The target is a PqqD family protein from Sphingomonadales.

Target sequence: MIVTEKCPSAYVETEIDGESVLMKLSDGKFYSLRDSGLAIWTAIDGVRDRDAIVTVVADDYDVAPGDVEADVLAFINSLTDAGLIAERRLS

Starting nanobody, numbered sequentially along the chain: QVQLQESGGGLVQAGGSLRLSCAASGTIIAIDKTGWYRQAPGKEREFVATIKLFSRKSYADSVKGRFTISRDNAKNTVYLQMNSLKPEDTAVYYCAVGLFKDIPLDYWGQGTQVTVSS

This is the structural model for those sequences.
């Protein structure tokens, strides 16, 4: 089972009025996560795998998992590429 | 870093159509929102259209009903279909990605020229 977890050593996070603002420590860039991006970010808890994240986000938006799966996975891939999250294998 | 490449611009007569493409490559930062913006000579850059995750779209009033934004996740490409073009649509069109509150955004393409003749 491969879970998705945040890399807190890579960024500083501040939550303001339905927004999470991240500053990536390696380059000082800011990321503002709101709405669907925030929903995906919030669902990443180090326990859920990708399928579980898709399911939780789909439930949040009252839609079928297939309607959001491609967007959720692409967003997760983007976060991984930025070094803000990682995947970890559980035994 | 993210690299954005616009294409599909050109010269077209009024009433014509063009489809712009914005292909993203390189290190792709988490992208909730992709937008199209345009700038005519001597004017400020103005909003045209955006697409958010889950296919949520917004348009400037001046293009609503004529322009359509769409996304192909498999190709990392966002499109702007421009129909019923008018001379006032003449501008350099830029795609951009970034934070919701950073319009104009952190990552911009080089721009593609659209010229609409009467």
């Amino acid at each position: 089972m491969i879970v998705t977890e945040k890399c807190p050593s890579a960024y500083v996070e501040t939550e303001i009025d339905g927004e999470s603002v991240l500053m990536k420590l390696s380059d000082g860039k800011f990321y503002s996560l709101r709405d669907s991006g925030l929903a995906i970010w919030t669902a990443i808890d180090g326990v859920r795998d990708r399928d579980a994240i898709v399911t939780v986000v789909a439930d949040d938006y009252d839609v079928a998992p297939g309607d959001v799966e491609a967007d959720v996975l692409a967003f997760i891939n983007s976060l991984t590429d930025a070094g803000l999250i990682a995947e970890r294998r559980l035994s | 870093q993210v690299q954005l490449q616009e294409s599909g611009g050109g010269l077209v007569q009024a009433g014509g159509s063009l489809r712009l493409s914005c292909a993203a490559s390189g290190t792709i930062i988490a992208i909730d929102k992709t937008g199209w913006y345009r700038q005519a000579p001597g004017k400020e850059r103005e909003f045209v259209a955006t697409i958010k995750l889950f296919s949520r779209k917004s348009y400037a009033d001046s293009v609503k009903g004529r322009f359509t934004i769409s996304r192909d996740n498999a190709k990392n490409t966002v499109y702007l279909q421009m129909n019923s073009l008018k001379p006032e649509d003449t501008a350099v069109y830029y795609c951009a990605v970034g934070l919701f509150k950073d319009i104009p955004l952190d990552y911009w393409g080089q721009g593609t020229q659209v010229t609409v003749s009467s």

All structures and outcomes below are computed predictions, and none has been tested by experiment.

## Round 1: L99I

The substitution L99I, in the binder's CDR3, ranks about level with the starting design, which remains the reference. The start has no reliably modelled position on the target, and I99 in the variant only grazes target S32. Moving the branch point of this hydrophobic side chain appears to add little.

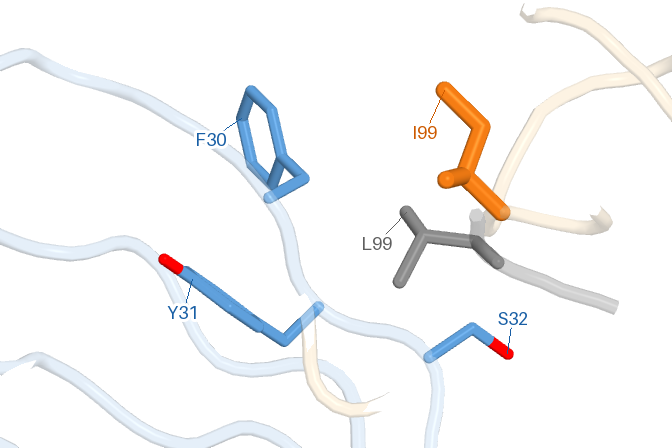
L99I beside target F30, Y31 and S32, with the old side chain in gray, the new one in orange and target residues in blue. Each close-up shows one of several predicted models, with close polar atoms joined by dashes; the discussion ignores those that don't recur across predictions.

## Round 2: F54V

F54V, in CDR2, is disfavored by the calculation and is dropped. Valine offers much less nonpolar surface than a phenyl ring, which may matter here, but neither design is placed firmly enough for contacts to explain the result.

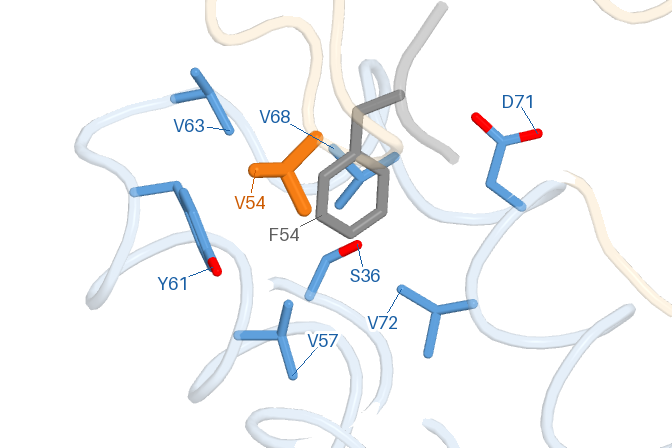
F54V with target S36, V57, Y61, V63, V68, D71 and V72.

## Round 3: D32T

With D32T in CDR1, the design ranks worse, and the aspartate stays. Threonine removes a negative charge and adds a branch next to the backbone. The binding mode is uncertain both before and after, so the cause is unclear.

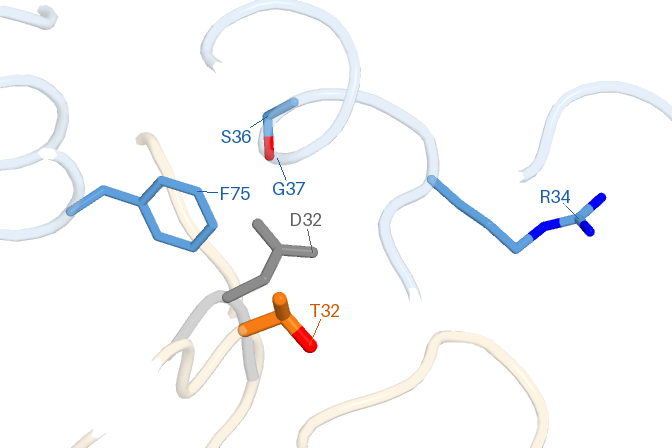
D32T with target R34, S36, G37 and F75.

## Round 4: L53M

The CDR2 variant L53M is expected to be a stronger binder and becomes the reference. Where the leucine design has no settled placement, M53 packs against the target's helical residues S36, I40 and F75. Methionine is unbranched and flexible, and it can probably follow this surface more closely than the forked leucine can.

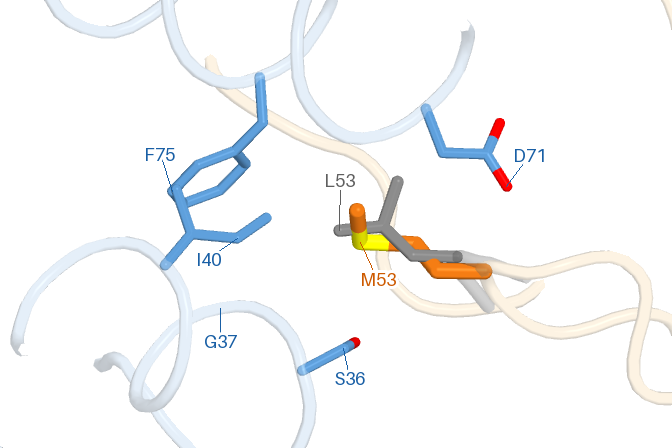
L53M with target S36, G37, I40, D71 and F75.

## Round 5: F54L

F54L ranks far worse and is discarded. In the reference, the binder's F54 lies against target S36, V57, Y61, V68, D71 and V72, and its backbone donates a hydrogen bond to D71. With leucine, the model no longer places the binder with confidence. Since valine also fared poorly, this largely nonpolar pocket seems to need the size or flat shape of the ring as well as hydrophobicity.

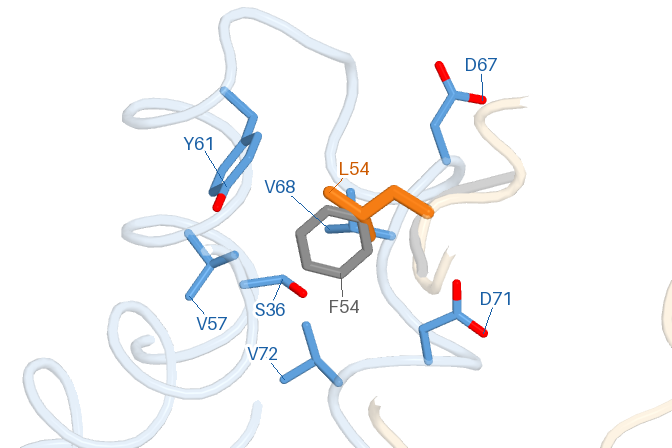
F54L, with the variant laid onto the reference pose, among target S36, V57, Y61, D67, V68, D71 and V72.

## Round 6: D102E

The calculation is essentially indifferent to D102E in CDR3, so the reference stands. The binder's D102 sits near target E19, a like charge, whereas E102 just brushes target S32. Elsewhere, binder R56 gains a hydrogen bond to target S36, and binder D32 is no longer close to target D35. These shifts look helpful, yet lengthening the acid while keeping its charge brings no net benefit.

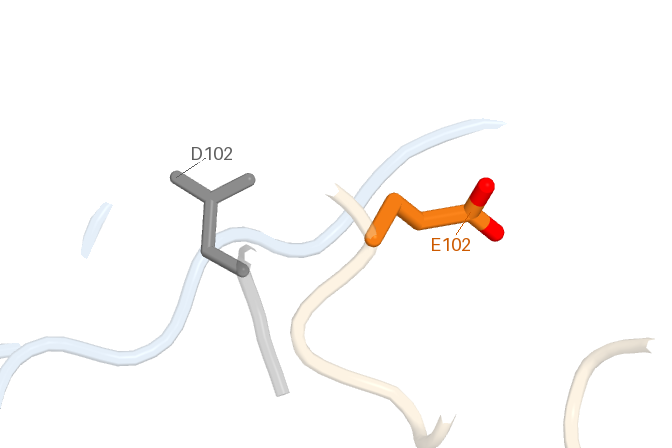
D102E, with the old binder laid onto the new pose and no target residue near enough to be drawn.

## Round 7: R56K

R56K, in CDR2, gives what is expected to be a weaker binder, and it is not kept. R56 forms a salt bridge with D35 in a target loop, while the lysine variant has no dependable docked position. The positive charge is conserved, which suggests that arginine's longer reach, or its flat guanidinium group with several hydrogen bond donors, also matters.

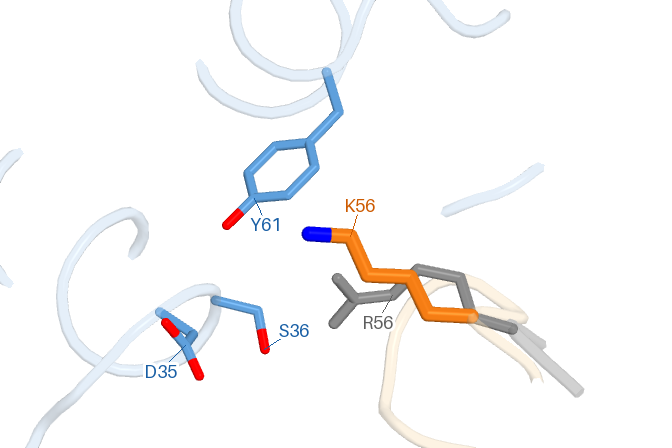
R56K with target D35, S36 and Y61.

## Round 8: F54G

F54G is strongly disfavored by the calculation, and the reference is unchanged. Glycine removes the whole side chain that fills the pocket around target V57, Y61, V68 and V72, and the binder's placement becomes uncertain. It could in principle still make the backbone hydrogen bond to target D71, so the likely losses are the ring's packing and some stiffness in the loop.

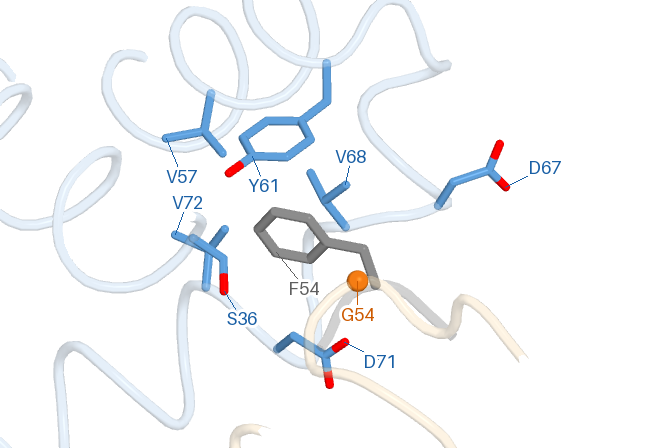
F54G, with the variant laid onto the reference pose, among target S36, V57, Y61, D67, V68, D71 and V72.

## Round 9: G98R

G98R, in CDR3, ranks better and is carried forward in the new reference. G98 has no consistent contact with the target, and R98 comes close to target R34. Two positive charges would ordinarily repel, so this contact does not readily explain the gain. Arginines can stack against each other, and replacing glycine may steady the loop, but both ideas are conjecture.

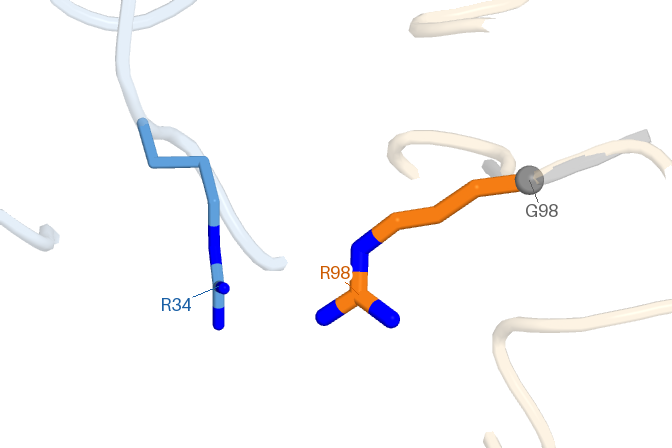
G98R with target R34.

## Round 10: D102G

The calculation favors D102G, and this variant takes over as the reference. Both D102 and G102 make a backbone-to-backbone hydrogen bond with F30 in a target strand, so that link needs no side chain. Binder D32 also loses its proximity to the like-charged target D35. Because glutamate at 102 made no real difference, the benefit may come from shedding the negative charge or from glycine's freedom to bend alongside the strand.

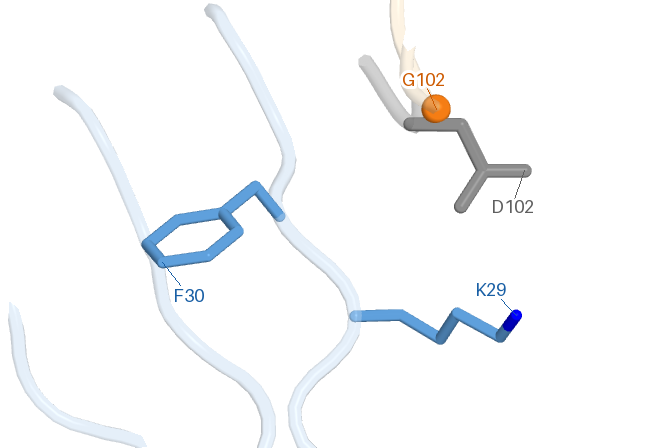
D102G with target K29 and F30.

## Round 11: R98Q

R98Q ranks much worse, and the arginine is retained. Q98 barely reaches target R34, and the neighboring CDR3 contacts shift: F100 leaves target G37 and picks up Y31, while K101 loses its packing on target K29. New contacts from binder M53 to target I40, and from binder N73 to target D71, do not compensate.

Removing the apparent charge clash therefore does not help, and simply having a side chain at 98 is not enough. Arginine may be needed to hold CDR3 in a suitable register.

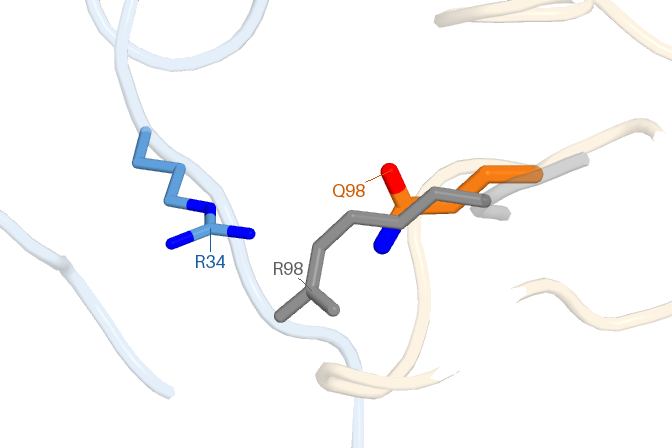
R98Q with target R34.

## Round 12: M53L

Restoring leucine with M53L is expected to yield a much weaker binder, so methionine stays. In the current reference, M53 rests on target S36 and D71, and with L53 there is again no well-defined complex. The preference seen in round 4 thus survives the changes in CDR3, supporting the idea that this spot suits a slender, adaptable side chain.

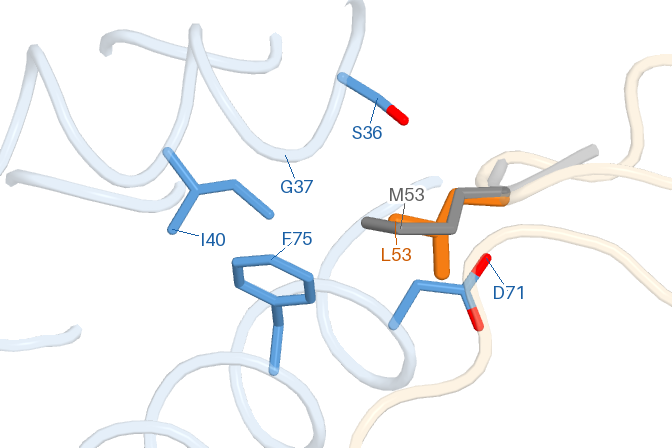
M53L with target S36, G37, I40, D71 and F75.

## Round 13: L105Y

L105Y, in CDR3, is heavily disfavored by the calculation and is set aside. L105 only skims target S32, and Y105 makes no steady contact at all. The losses appear earlier in the loop, where F100 no longer packs on target L33 and K101 comes away from target K29 and Y31, although binder N73 gains a hydrogen bond to target D71. The bulky ring probably acts indirectly, by disturbing the shape of CDR3.

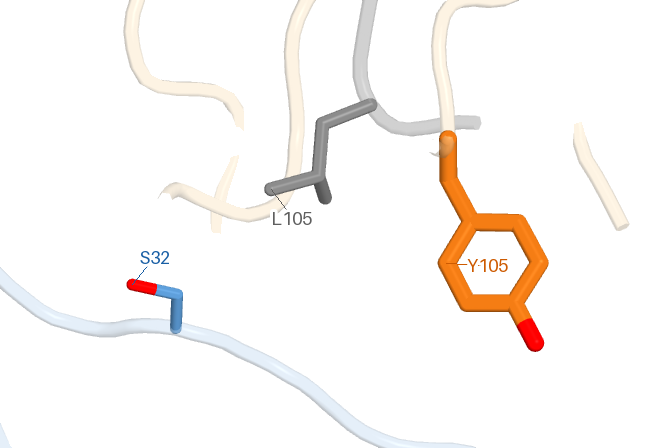
L105Y with target S32.

## Round 14: L105Q

L105Q ranks about the same as the reference, which keeps its leucine. Q105 gives up the faint touch on target S32, but the packing of binder F100 and K101 survives. Binder D32 gains a salt bridge with target R34 while also approaching target D35, and binder N73 forms a hydrogen bond to target D71. Position 105 seems able to take a polar residue of moderate size, which points to bulk or shape as the trouble with tyrosine.

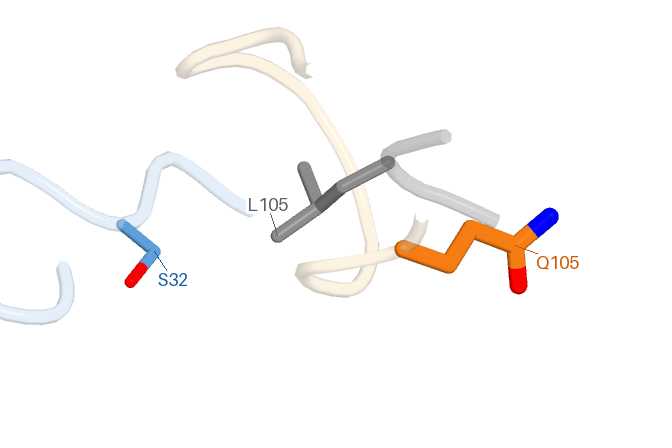
L105Q with target S32.

## Round 15: F100L

With F100L in CDR3, the design is expected to be a far weaker binder and is not taken further. F100 makes a backbone-to-backbone hydrogen bond with target S32 and packs its ring against target L33, G37 and F75, linking a strand to the helices. The leucine variant cannot be docked with confidence. Target G37 has no side chain and plausibly leaves room for a broad ring, a space that leucine would fill poorly.

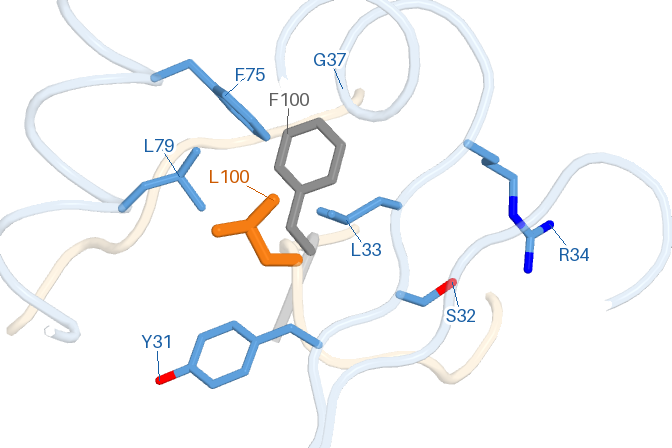
F100L with target Y31, S32, L33, R34, G37, F75 and L79.

## Round 16: I29F

I29F, in CDR1, ranks far better and becomes the reference. I29 has no lasting contact with the target, whereas F29 packs against target Y31, F75, S78, L79 and A82 and makes a backbone hydrogen bond to S78. The larger ring appears to reach a mostly hydrophobic patch between strand and helix that isoleucine leaves unused.

Binder N73 also gains a hydrogen bond to target D71. The gains evidently outweigh binder D32 moving near target D35 and binder R56 losing its hydrogen bond to target S36.

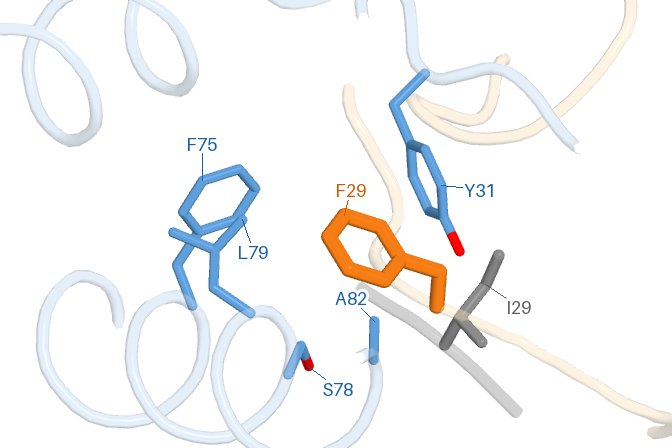
I29F with target Y31, F75, S78, L79 and A82.

## Round 17: R56S

The calculation strongly disfavors R56S, and the reference holds. R56 both forms a salt bridge with target D35 and packs on target Y61, while the short, neutral serine makes no stable contact. Taken with the setback for lysine, this suggests that the site rewards arginine's combination of charge, length and flat surface.

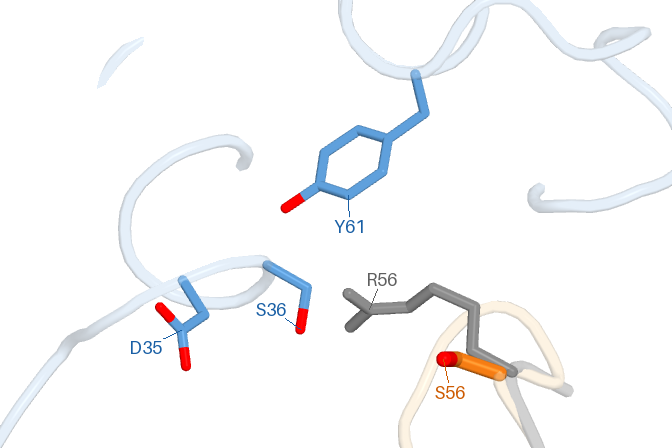
R56S with target D35, S36 and Y61.

## What the predictions favor

The best design overall carries I29F, L53M, G98R and D102G. It ranks far better than the start, and its interface is modelled with confidence.

Final sequence: QVQLQESGGGLVQAGGSLRLSCAASGTIFAIDKTGWYRQAPGKEREFVATIKMFSRKSYADSVKGRFTISRDNAKNTVYLQMNSLKPEDTAVYYCAVRLFKGIPLDYWGQGTQVTVSS

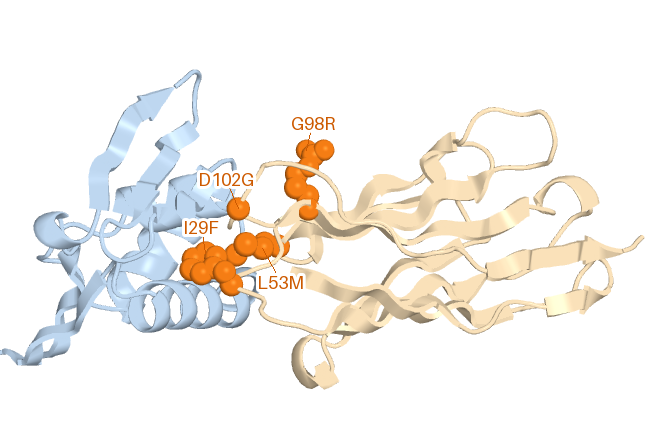
The whole final complex, with the target in pale blue, the binder in pale orange and the side chains that differ from the start as orange spheres.

The predictions favor an interface anchored by an aromatic ring from each CDR. Binder F29 covers the patch around target Y31, L79 and A82, F54 fills the pocket lined by target V57, Y61, V68 and V72, and F100 lies over target L33 and G37. Target F75 is a shared platform for binder F29, A30, M53 and F100. At binder position 53, flexible methionine is preferred to leucine.

Around this core, target D35 is met by salt bridges from binder K52 and R56, with arginine the favored residue at 56. Target D71 pairs with binder framework residues R71 and N73 and with the backbone of F54. Target R34 forms a salt bridge with binder D32 and packs against binder R98, which is favored despite the like charge. CDR3 lies along the target's strand, with the backbones of F100 and G102 bonded to target S32 and F30, and glycine suits position 102 better than an acid.

The calculations argue against aliphatic or smaller replacements for the binder's rings, lysine or serine at 56, glutamine at 98 and tyrosine at 105. Even conservative substitutions are predicted to be costly at the anchoring positions, where shape appears to count as much as hydrophobicity or charge.